A lone tyrosine, lying in a loop among glutamates and aliphatic side chains, marks the site that an antibody Fv addresses on this MerR family transcriptional regulator. Every structure and outcome here comes from computational prediction, and none has been measured in an assay.

Target: MKHSPEFNDIIMSLDELISACGQERQWVIELIEENIIEYDVPEREQFTGYQLTTVRRASRLSRDFEASVPAIGLILELLAEVEQLRQLKRQLDMQAPVIEINIEHLK

Starting Fv: VH: EVQLVQSGAEVKKPGSSVKVSCKASGYTSTLGNLHWVRQAPGQGLEWIGYISRSLGLIKYAQKFQGRVTLTSDKSTSTAYMELSSLRSEDTAVYYCARLLQPRRGMDVWGQGTTVTVSS VL: DIQMTQSPSSLSASVGDRVTITCRASEHIGKKLSWYQQKPGKVPKLLIYNADSLEEGVPSRFSGSGSGTDFTLTISSLQPEDVATYYCQHVSLSLSTFGQGTRLEIK

Structure prediction before any mutation:
Amino acid sequence: MKHSPEFNDIIMSLDELISACGQERQWVIELIEENIIEYDVPEREQFTGYQLTTVRRASRLSRDFEASVPAIGLILELLAEVEQLRQLKRQLDMQAPVIEINIEHLK
Amino acid sequence: EVQLVQSGAEVKKPGSSVKVSCKASGYTSTLGNLHWVRQAPGQGLEWIGYISRSLGLIKYAQKFQGRVTLTSDKSTSTAYMELSSLRSEDTAVYYCARLLQPRRGMDVWGQGTTVTVSS
Amino acid sequence: DIQMTQSPSSLSASVGDRVTITCRASEHIGKKLSWYQQKPGKVPKLLIYNADSLEEGVPSRFSGSGSGTDFTLTISSLQPEDVATYYCQHVSLSLSTFGQGTRLEIK
């Protein structure tokens, strides 16, 4: 399991998340409504550093593309799907035989 | 394992008010995004409003605006719905219901509080 | 002001039948729709959220589909315990509205 202790070990409330990312409260609430971020500890309405990372990605998309929150959600979903496909392709490429040129035959 | 336990049945006269409580137990914590819904006898579900102290939001359905007040008490993990100027058509079962995630639907419901308004 | 209209208002079907209930929103709501089952004398039970996501513990014969304004709840093979009234709900952080309900009975 890949470990990112700084992000997975950090637990924060909504107010702490907003303070850490420096965004408008209403905009962050909109990210929650669009399921772009979600509670990692739902019983306490708390987030991990992974969600902070997502907020920062959403902020860069908002700045760079002037994208609405629904559009940011779609973009992030598509990027996640592309990454899954890239990982599958890497796995298939590792399983695909490399064409071995038999040096012994050439010599 | 989270439960919402509501106050008991009430019989009220027209023109009076009722205050229904909803207490969260289990991890407690949070009353979170807590919705109030009612159901008149033989009728469908009707949304009344919601309160979220962590999100800083209180919303009411337009039909109830001016007659309903939603409050909560973090120290006791209890939320309250107060409905004033009662009429006979307010006779219903009143539910509180919680969202664990704001967009995931109401996964935990209180047992319901029957409010009967009759002269 | 969003209106949610369910169709049909009631239906009877035989055990094993495929049952379809529809829900139409008066304006575009994305996938902000949930489905509930309420058996007589019981509190409502969440079946489907986010239009097509099955709640934990709900039998796989239930499924949801749709986005925008038109949504469908499907029971692939009706069982006797599925006698209930079914409600769709638009839910957001600004308002919520239930459909009028669909009463399902076994022939």
């Amino acid at each position: 399991m890949k470990h990112s202790p700084e992000f997975n070990d950090i637990i924060m409330s909504l107010d702490e998340l907003i303070s850490a990312c420096g965004q408008e409260r209403q905009w962050v609430i909109e990210l929650i409504e669009e399921n772009i971020i979600e509670y990692d500890v739902p019983e306490r309405e708390q987030f991990t550093g992974y969600q902070l990372t997502t907020v920062r990605r959403a902020s860069r998309l908002s700045r760079d593309f002037e994208a609405s929150v629904p559009a940011i959600g779609l973009i992030l979903e598509l990027l996640a799907e592309v990454e899954q496909l890239r990982q599958l392709k890497r796995q298939l490429d590792m399983q695909a035989p490399v064409i071995e040129i038999n040096i012994e035959h050439l010599k | 394992e989270v439960q919402l336990v509501q106050s008991g049945a009430e019989v009220k006269k027209p023109g009076s008010s009722v205050k229904v409580s909803c207490k969260a137990s289990g991890y407690t914590s949070t009353l979170g995004n807590l919705h109030w819904v009612r159901q008149a006898p033989g009728q469908g579900l009707e949304w009344i409003g919601y309160i979220s102290r962590s999100l800083g939001l209180i919303k009411y359905a337009q039909k109830f605006q001016g007659r309903v007040t939603l409050t909560s008490d973090k120290s006791t993990s209890t939320a309250y719905m107060e409905l004033s100027s009662l009429r006979s058509e307010d006779t219903a079962v009143y539910y509180c219901a919680r969202l664990l995630q704001p967009r995931r639907g109401m996964d935990v419901w209180g047992q319901g509080t029957t409010v009967t308004v009759s002269s | 002001d969003i209106q949610m209209t369910q169709s049909p208002s009631s239906l009877s079907a035989s055990v094993g039948d495929r049952v379809t209930i529809t829900c139409r929103a008066s304006e575009h709501i994305g996938k902000k729709l949930s489905w509930y089952q309420q058996k007589p004398g019981k509190v409502p039970k969440l079946l489907i959220y986010n239009a097509d996501s099955l709640e934990e513990g709900v039998p796989s014969r239930f499924s949801g589909s749709g986005s925008g304004t038109d949504f469908t709840l499907t029971i692939s093979s009706l069982q006797p315990e599925d006698v209930a009234t079914y409600y769709c709900q638009h839910v957001s952080l600004s308002l919520s509205t239930f459909g009028q309900g669909t009463r399902l009975e076994i022939k």

Numbering runs sequentially along each chain. Antibody residues are marked heavy or light, and unmarked residues belong to the target. In the starting model, heavy CDR-H3 spans Ile32, Glu34, Tyr39 and Pro42, CDR-H1 meets Glu43, CDR-H2 reaches Arg25, Ile29 and Glu45, and the light chain covers Glu33 and Glu34. Each mutant is built from and compared with the reference, the best design so far.

## Mutant 1

The heavy p.Gly32Ile variant is predicted to keep the affinity of the reference. In CDR-H1, the glycine only grazes Glu45, and isoleucine finds no lasting partner. The edit is not retained.

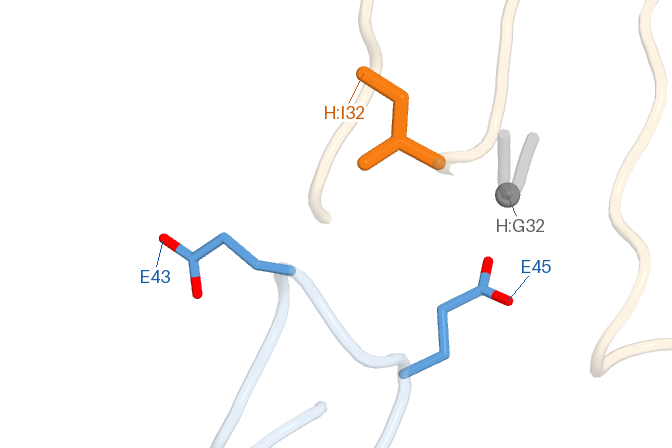
Heavy p.Gly32Ile near Glu43 and Glu45, with the old side chain gray, the new one orange and target residues blue. These views use one predicted model apiece and draw its polar contacts as dashes; only those that persist from model to model count as bonds in the text.

## Mutant 2

The predicted binding outcome for heavy p.Pro102Ile and p.Arg103Asp with light p.Val91Ile is a large loss. In the reference, heavy Pro102 rests against Ile32 and heavy Arg103 forms a salt bridge with Glu34, while light Val91 makes no stable contact. The mutant cannot be placed reliably. Charge repulsion is plausible, although the edits are not separated.

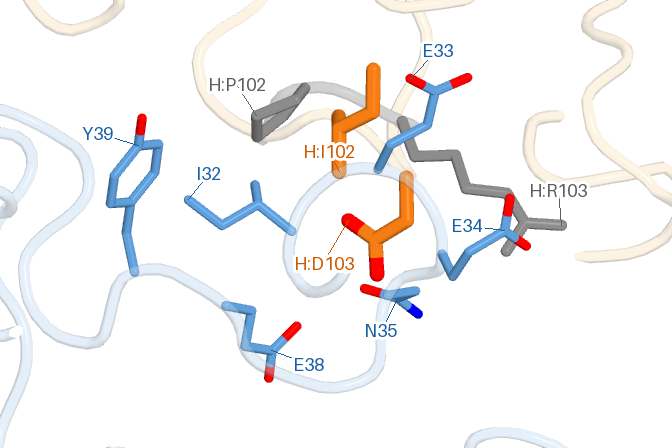
Heavy p.Arg103Asp and p.Pro102Ile, overlaid on the reference pose near Ile32 and Glu34.

## Mutant 3

Combining heavy p.Thr30Lys and p.Asn33Thr with light p.Val91Ile improves modelled binding. In CDR-H1, heavy position 30 trades packing against Glu43 for glancing contact with Glu43, Arg44 and Glu45. Heavy position 33 still skims Glu45, and light position 91 stays uninvolved. Heavy Ser29 loses its hydrogen bond to Glu43, and heavy Arg103 moves its bond from the backbone of Glu34 to that of Glu33. Lysine may suit the acidic surroundings, but the contacts do not explain the gain. All three edits enter the reference.

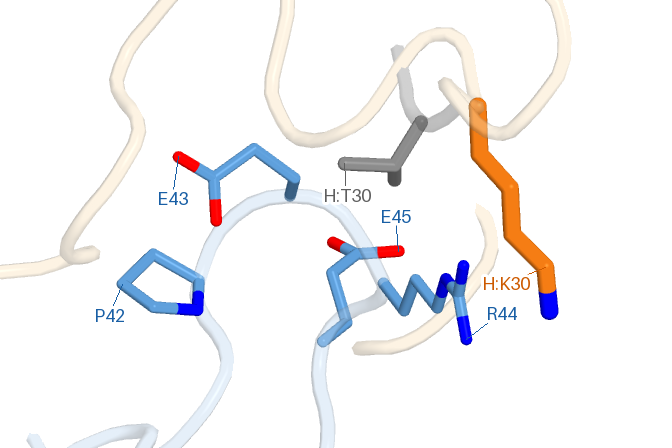
Heavy p.Thr30Lys beside Glu43, Arg44 and Glu45.

## Mutant 4

The heavy p.Gln101Val variant is expected to gain affinity. Valine keeps this CDR-H3 position against Tyr39 and Pro42 but gives up Glu38 and the hydrogen bond to the Tyr39 backbone. The pose shifts: heavy Leu55 meets Ile32, heavy Leu57 meets Ile29, and heavy Lys59 pairs with Glu33, while heavy Pro102 leaves Ile32 and Tyr39 and heavy Arg103 loses its bond to Glu33. The benefit may lie in this reseating of CDR-H2. The edit is carried forward.

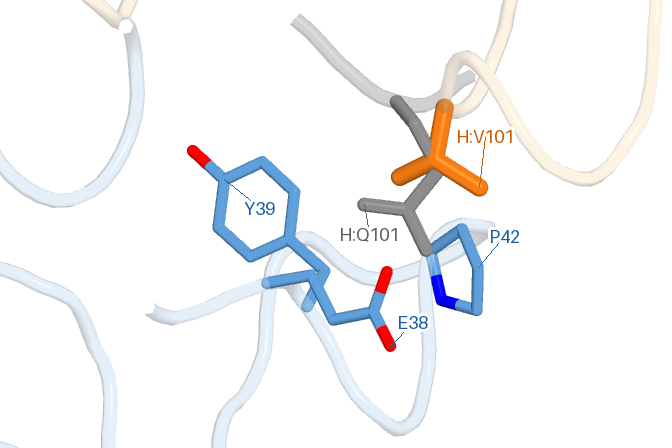
Heavy p.Gln101Val with Glu38, Tyr39 and Pro42.

## Mutant 5

For heavy p.Tyr27Met and p.Leu100Tyr with light p.Ser94Trp, the computed outcome is a large loss. The Fv adopts a different pose. Where heavy Leu100 lay against Pro42 and Glu43, tyrosine bonds to Glu30 and touches Glu34, Val69 and Pro70. Light position 94 moves from the fringe of Glu33 and Glu34 to Glu81, and heavy position 27 remains unengaged. The added aromatic bulk may not fit the previous pose.

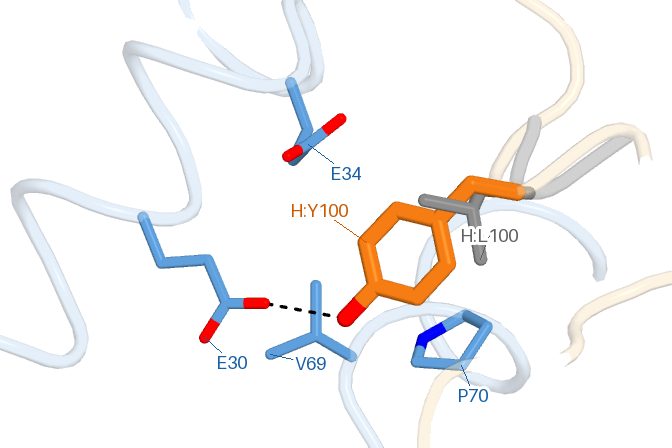
Heavy p.Leu100Tyr near Glu30, Glu34, Val69 and Pro70, with the old binder overlaid on the new pose.

## Mutant 6

Heavy p.Tyr27Asp and p.Val101Ile with light p.Leu93Phe sharply reduce predicted binding. No dependable pose emerges. Heavy Tyr27 has no stable partner in the reference, but heavy Val101 touches Tyr39 and Pro42, and light Leu93 touches Ile32 and Glu33. Enlarging either may crowd the interface.

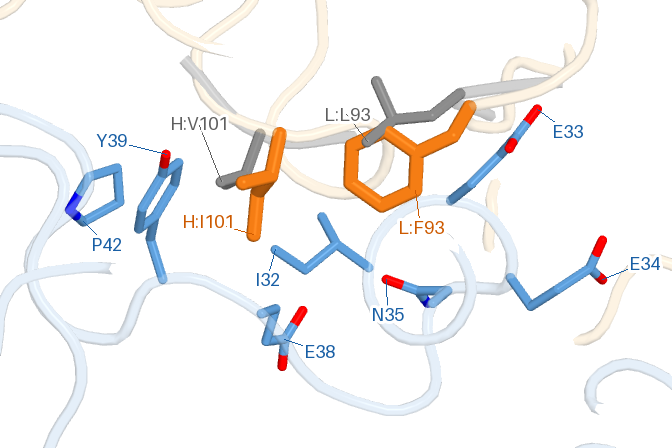
Heavy p.Val101Ile and light p.Leu93Phe, overlaid on the reference pose near Ile32, Glu33, Tyr39 and Pro42.

## Mutant 7

The variant with heavy p.Ser54Ala, p.Leu55Asn, p.Arg103Lys and p.Arg104Leu is predicted to lose much affinity. Its placement is uncertain. The edits remove the heavy Ser54 hydroxyl that bonds to Glu45, the heavy Leu55 side chain against Ile32, and the arginines paired with Glu38 and Glu43. Lysine preserves one charge, but too much changes to assign a cause.

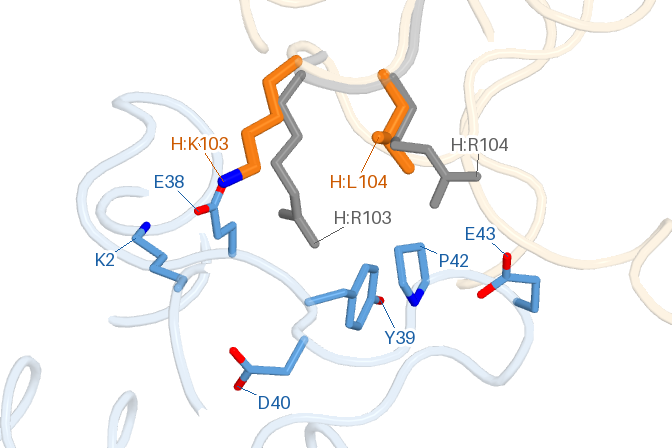
Heavy p.Arg103Lys and p.Arg104Leu, overlaid on the reference pose near Glu38, Tyr39 and Glu43.

## Mutant 8

The modelled outcome for heavy p.Gly32His and p.Val101Gln with light p.Gly30Ser and p.Ser94His is a gain. Heavy His32 lies against Glu43 and Glu45 and bonds to the Glu43 backbone, which neither glycine nor isoleucine achieved. Heavy Gln101 recovers its bond to the Tyr39 backbone, while both light edits remain peripheral. As the pose shifts, heavy Ser54 gains a hydrogen bond to Tyr39 and heavy Lys30 meets Arg44, although the heavy Leu55–Ile32, Lys59–Glu33 and Leu100–Glu43 contacts lapse. The richer polar network may explain the gain, but no edit is isolated. All four are retained.

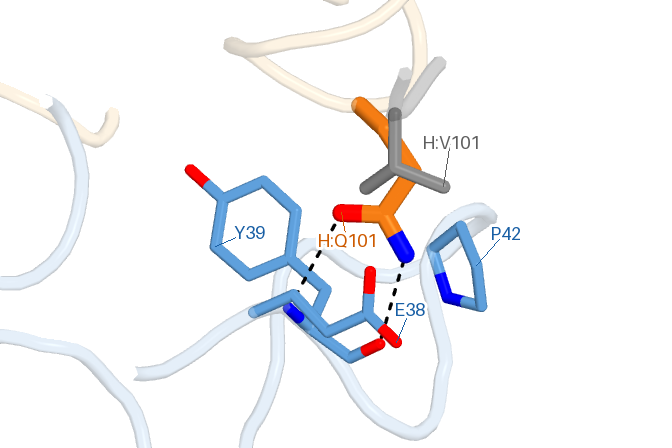
Heavy p.Val101Gln with Glu38, Tyr39 and Pro42.

## Mutant 9

Heavy p.Ser54Met greatly reduces computed binding. In CDR-H2, serine hydrogen-bonds to Tyr39 and Glu45. Methionine touches both, reaches Leu14 and bonds to Arg25 through its backbone, but has no hydroxyl. Heavy Arg103 gains a salt bridge to Glu34 while losing its packing against Glu33, and the heavy Leu57–Ile29 and light Leu93–Ile32 contacts disappear. Added nonpolar contact apparently cannot replace a compact polar fit.

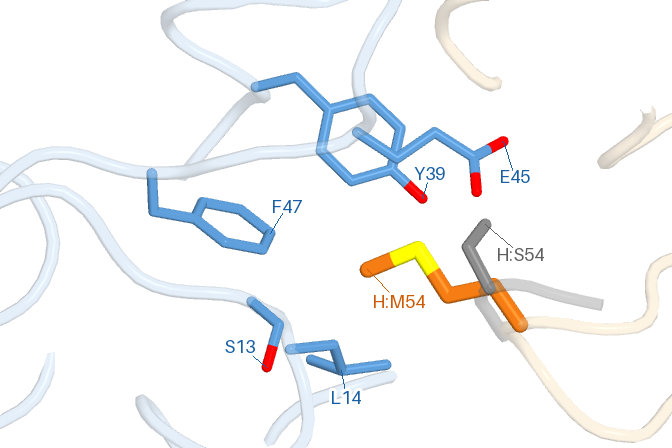
Heavy p.Ser54Met among Leu14, Tyr39 and Glu45.

## Mutant 10

The heavy p.Ser54Tyr variant is expected to lose affinity by a wide margin. It yields no trustworthy pose. Tyrosine has a hydroxyl, but its ring probably holds the group too far out to reproduce the bonds to Tyr39 and Glu45.

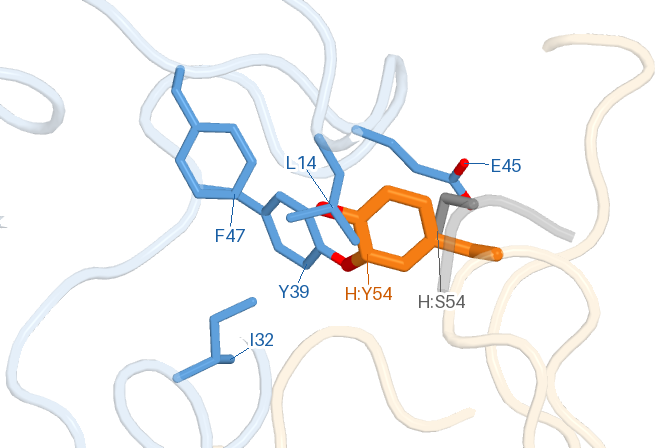
Heavy p.Ser54Tyr near Leu14, Tyr39 and Glu45.

## Mutant 11

For heavy p.Leu31Pro and p.Pro102Trp with light p.Ser92Thr and p.Leu93Val, the predicted outcome is a large loss. The complex is left undefined. Heavy Leu31 and light Ser92 are marginal in the reference, whereas heavy Pro102 fits against Ile32 and Tyr39, and light Leu93 against Ile32 and Glu33. Tryptophan may overfill this patch, and valine may fall short of it.

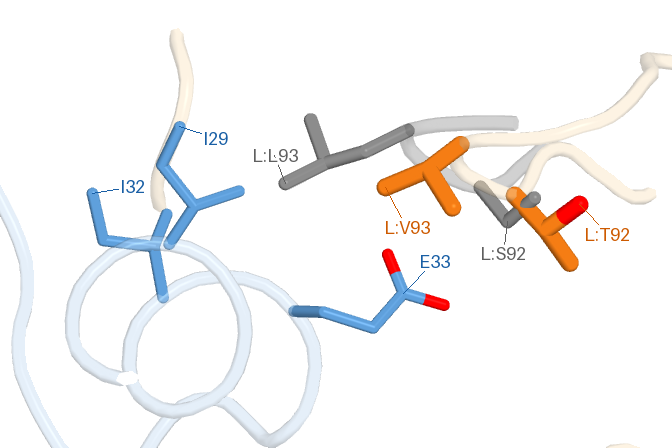
Light p.Leu93Val and p.Ser92Thr, overlaid on the reference pose near Ile29, Ile32 and Glu33.

## Mutant 12

Heavy p.Leu31Val, p.Thr33Ile and p.Arg103Leu with light p.Lys32Pro strongly reduce modelled binding. No pose is convincing. The CDR-H1 residues replaced only brush Glu45, but heavy Arg103 contacts Glu33 and Asn35, and light Lys32 forms salt bridges with Glu33 and Glu34. Removing both positive charges probably leaves these glutamates poorly matched.

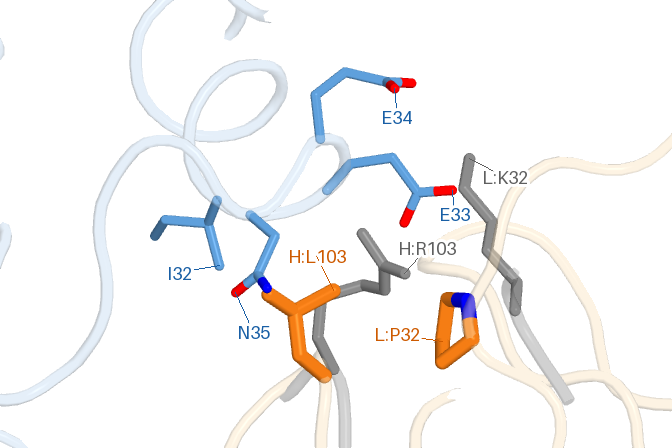
Heavy p.Arg103Leu and light p.Lys32Pro, overlaid on the reference pose near Glu33, Glu34 and Asn35.

## Mutant 13

The variant with heavy p.Leu100Ser, p.Gln101Tyr, p.Pro102Ile and p.Arg103Ile is predicted to lose much affinity. It has no reliable placement. These edits rewrite the CDR-H3 segment that covers Ile32, Tyr39 and Pro42 and bonds to the backbones of Tyr39 and Glu33, so shape and polarity may both suffer.

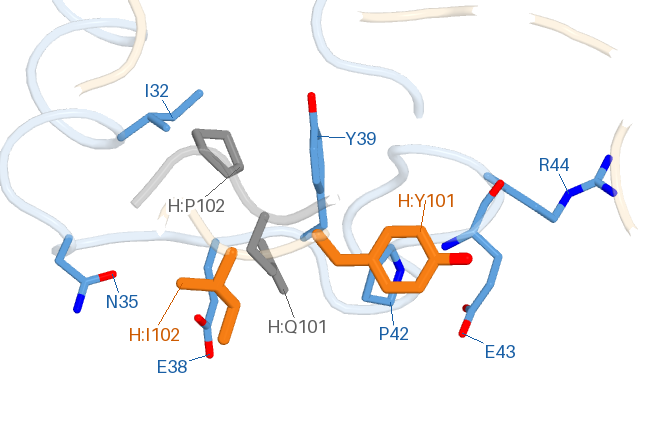
Heavy p.Gln101Tyr and p.Pro102Ile, overlaid on the reference pose near Ile32, Tyr39 and Pro42.

## Mutant 14

The computed outcome for heavy p.Lys30Asn, p.Ser54Asn and p.Pro102Leu is a large loss. The pose is unresolved. Asparagine cannot form the salt bridge that heavy Lys30 now makes with Glu45, and it may be too large to stand in for heavy Ser54. Leucine also lacks the rigidity of the proline beside Ile32 and Tyr39.

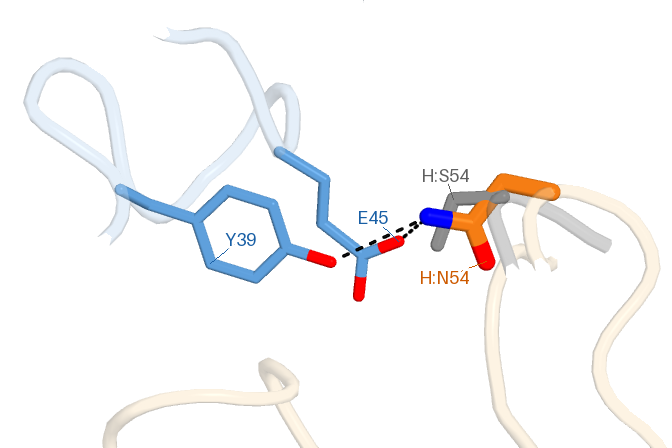
Heavy p.Ser54Asn beside Tyr39 and Glu45.

## Mutant 15

Heavy p.Thr33Pro, p.Pro102Gly and p.Arg103Asn severely reduce predicted binding. The Fv cannot be positioned with confidence. Heavy Thr33 is only at the edge of Glu45, but glycine removes the ring against Ile32 and Tyr39, and asparagine lacks the reach and charge of arginine near Glu33. A looser CDR-H3 is one possible cause.

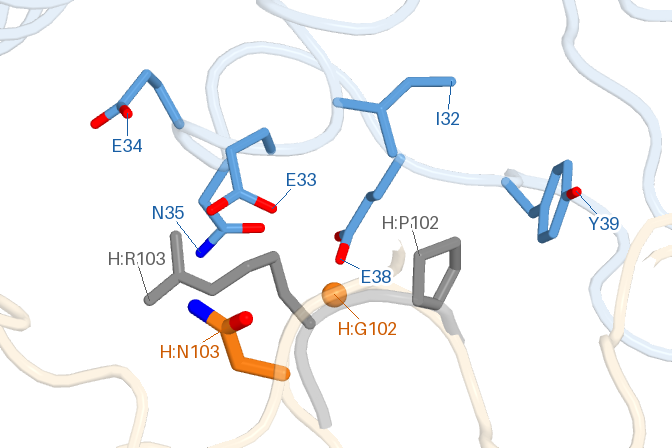
Heavy p.Arg103Asn and p.Pro102Gly, overlaid on the reference pose near Ile32, Glu33 and Tyr39.

## Mutant 16

The variant with heavy p.Ser54Asp and p.Leu55Met and light p.Leu93Ser and p.His94Leu is expected to lose much affinity. Again, no credible pose results. Aspartate may repel Glu45, and serine removes the light Leu93 surface that meets Ile32. The other edits are harder to interpret, since heavy Leu55 bonds to Arg25 through its backbone and light His94 only skirts Glu33.

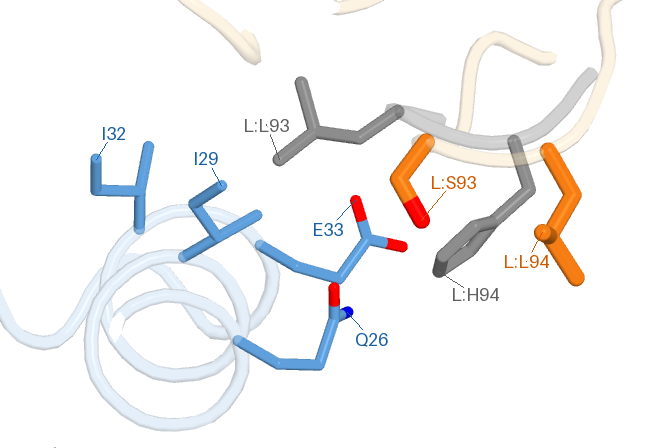
Light p.Leu93Ser and p.His94Leu, overlaid on the reference pose near Ile29, Ile32 and Glu33.

## What the target favors

Mutant 8 is the best design overall, with predicted binding far better than at the start, although its modelled interface is only moderately certain. It retains heavy p.Thr30Lys, p.Gly32His and p.Asn33Thr and light p.Gly30Ser, p.Val91Ile and p.Ser94His.

Final Fv: VH: EVQLVQSGAEVKKPGSSVKVSCKASGYTSKLHTLHWVRQAPGQGLEWIGYISRSLGLIKYAQKFQGRVTLTSDKSTSTAYMELSSLRSEDTAVYYCARLLQPRRGMDVWGQGTTVTVSS VL: DIQMTQSPSSLSASVGDRVTITCRASEHISKKLSWYQQKPGKVPKLLIYNADSLEEGVPSRFSGSGSGTDFTLTISSLQPEDVATYYCQHISLHLSTFGQGTRLEIK

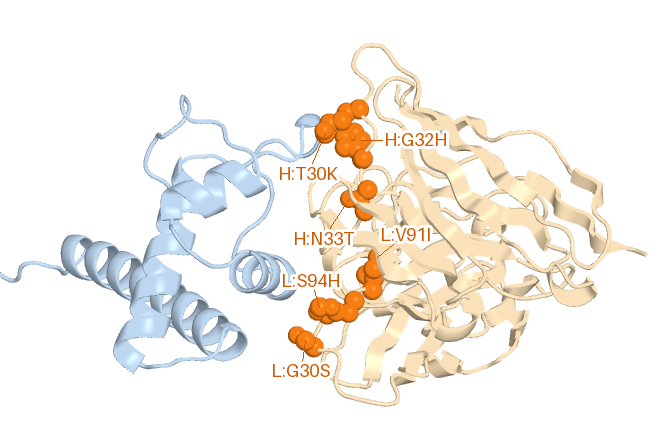
The final complex, with the target pale blue, the binder pale orange and side chains that differ from the start as orange spheres.

The predictions favor a small hydroxyl at heavy position 54, bridging Tyr39 and Glu45, with heavy Lys30 and His32 along Glu43 to Glu45. They favor modest nonpolar side chains on the hydrophobic patches: heavy Leu57 on Ile29, heavy Leu100 on Pro42, and heavy Pro102 and light Leu93 on Ile32. Heavy position 101 accepts valine or glutamine against Tyr39, depending on its surroundings. Around Glu33 and Glu34, positive charge from heavy Arg103 and light Lys32 is preferred.

The predictions disfavor bulk at heavy position 54 most directly, since those edits are tested alone. Evidence from combined edits also argues against replacing heavy Pro102 or Arg103, resizing light Leu93, adding aromatic bulk to CDR-H3, or placing acids opposite the target's glutamates.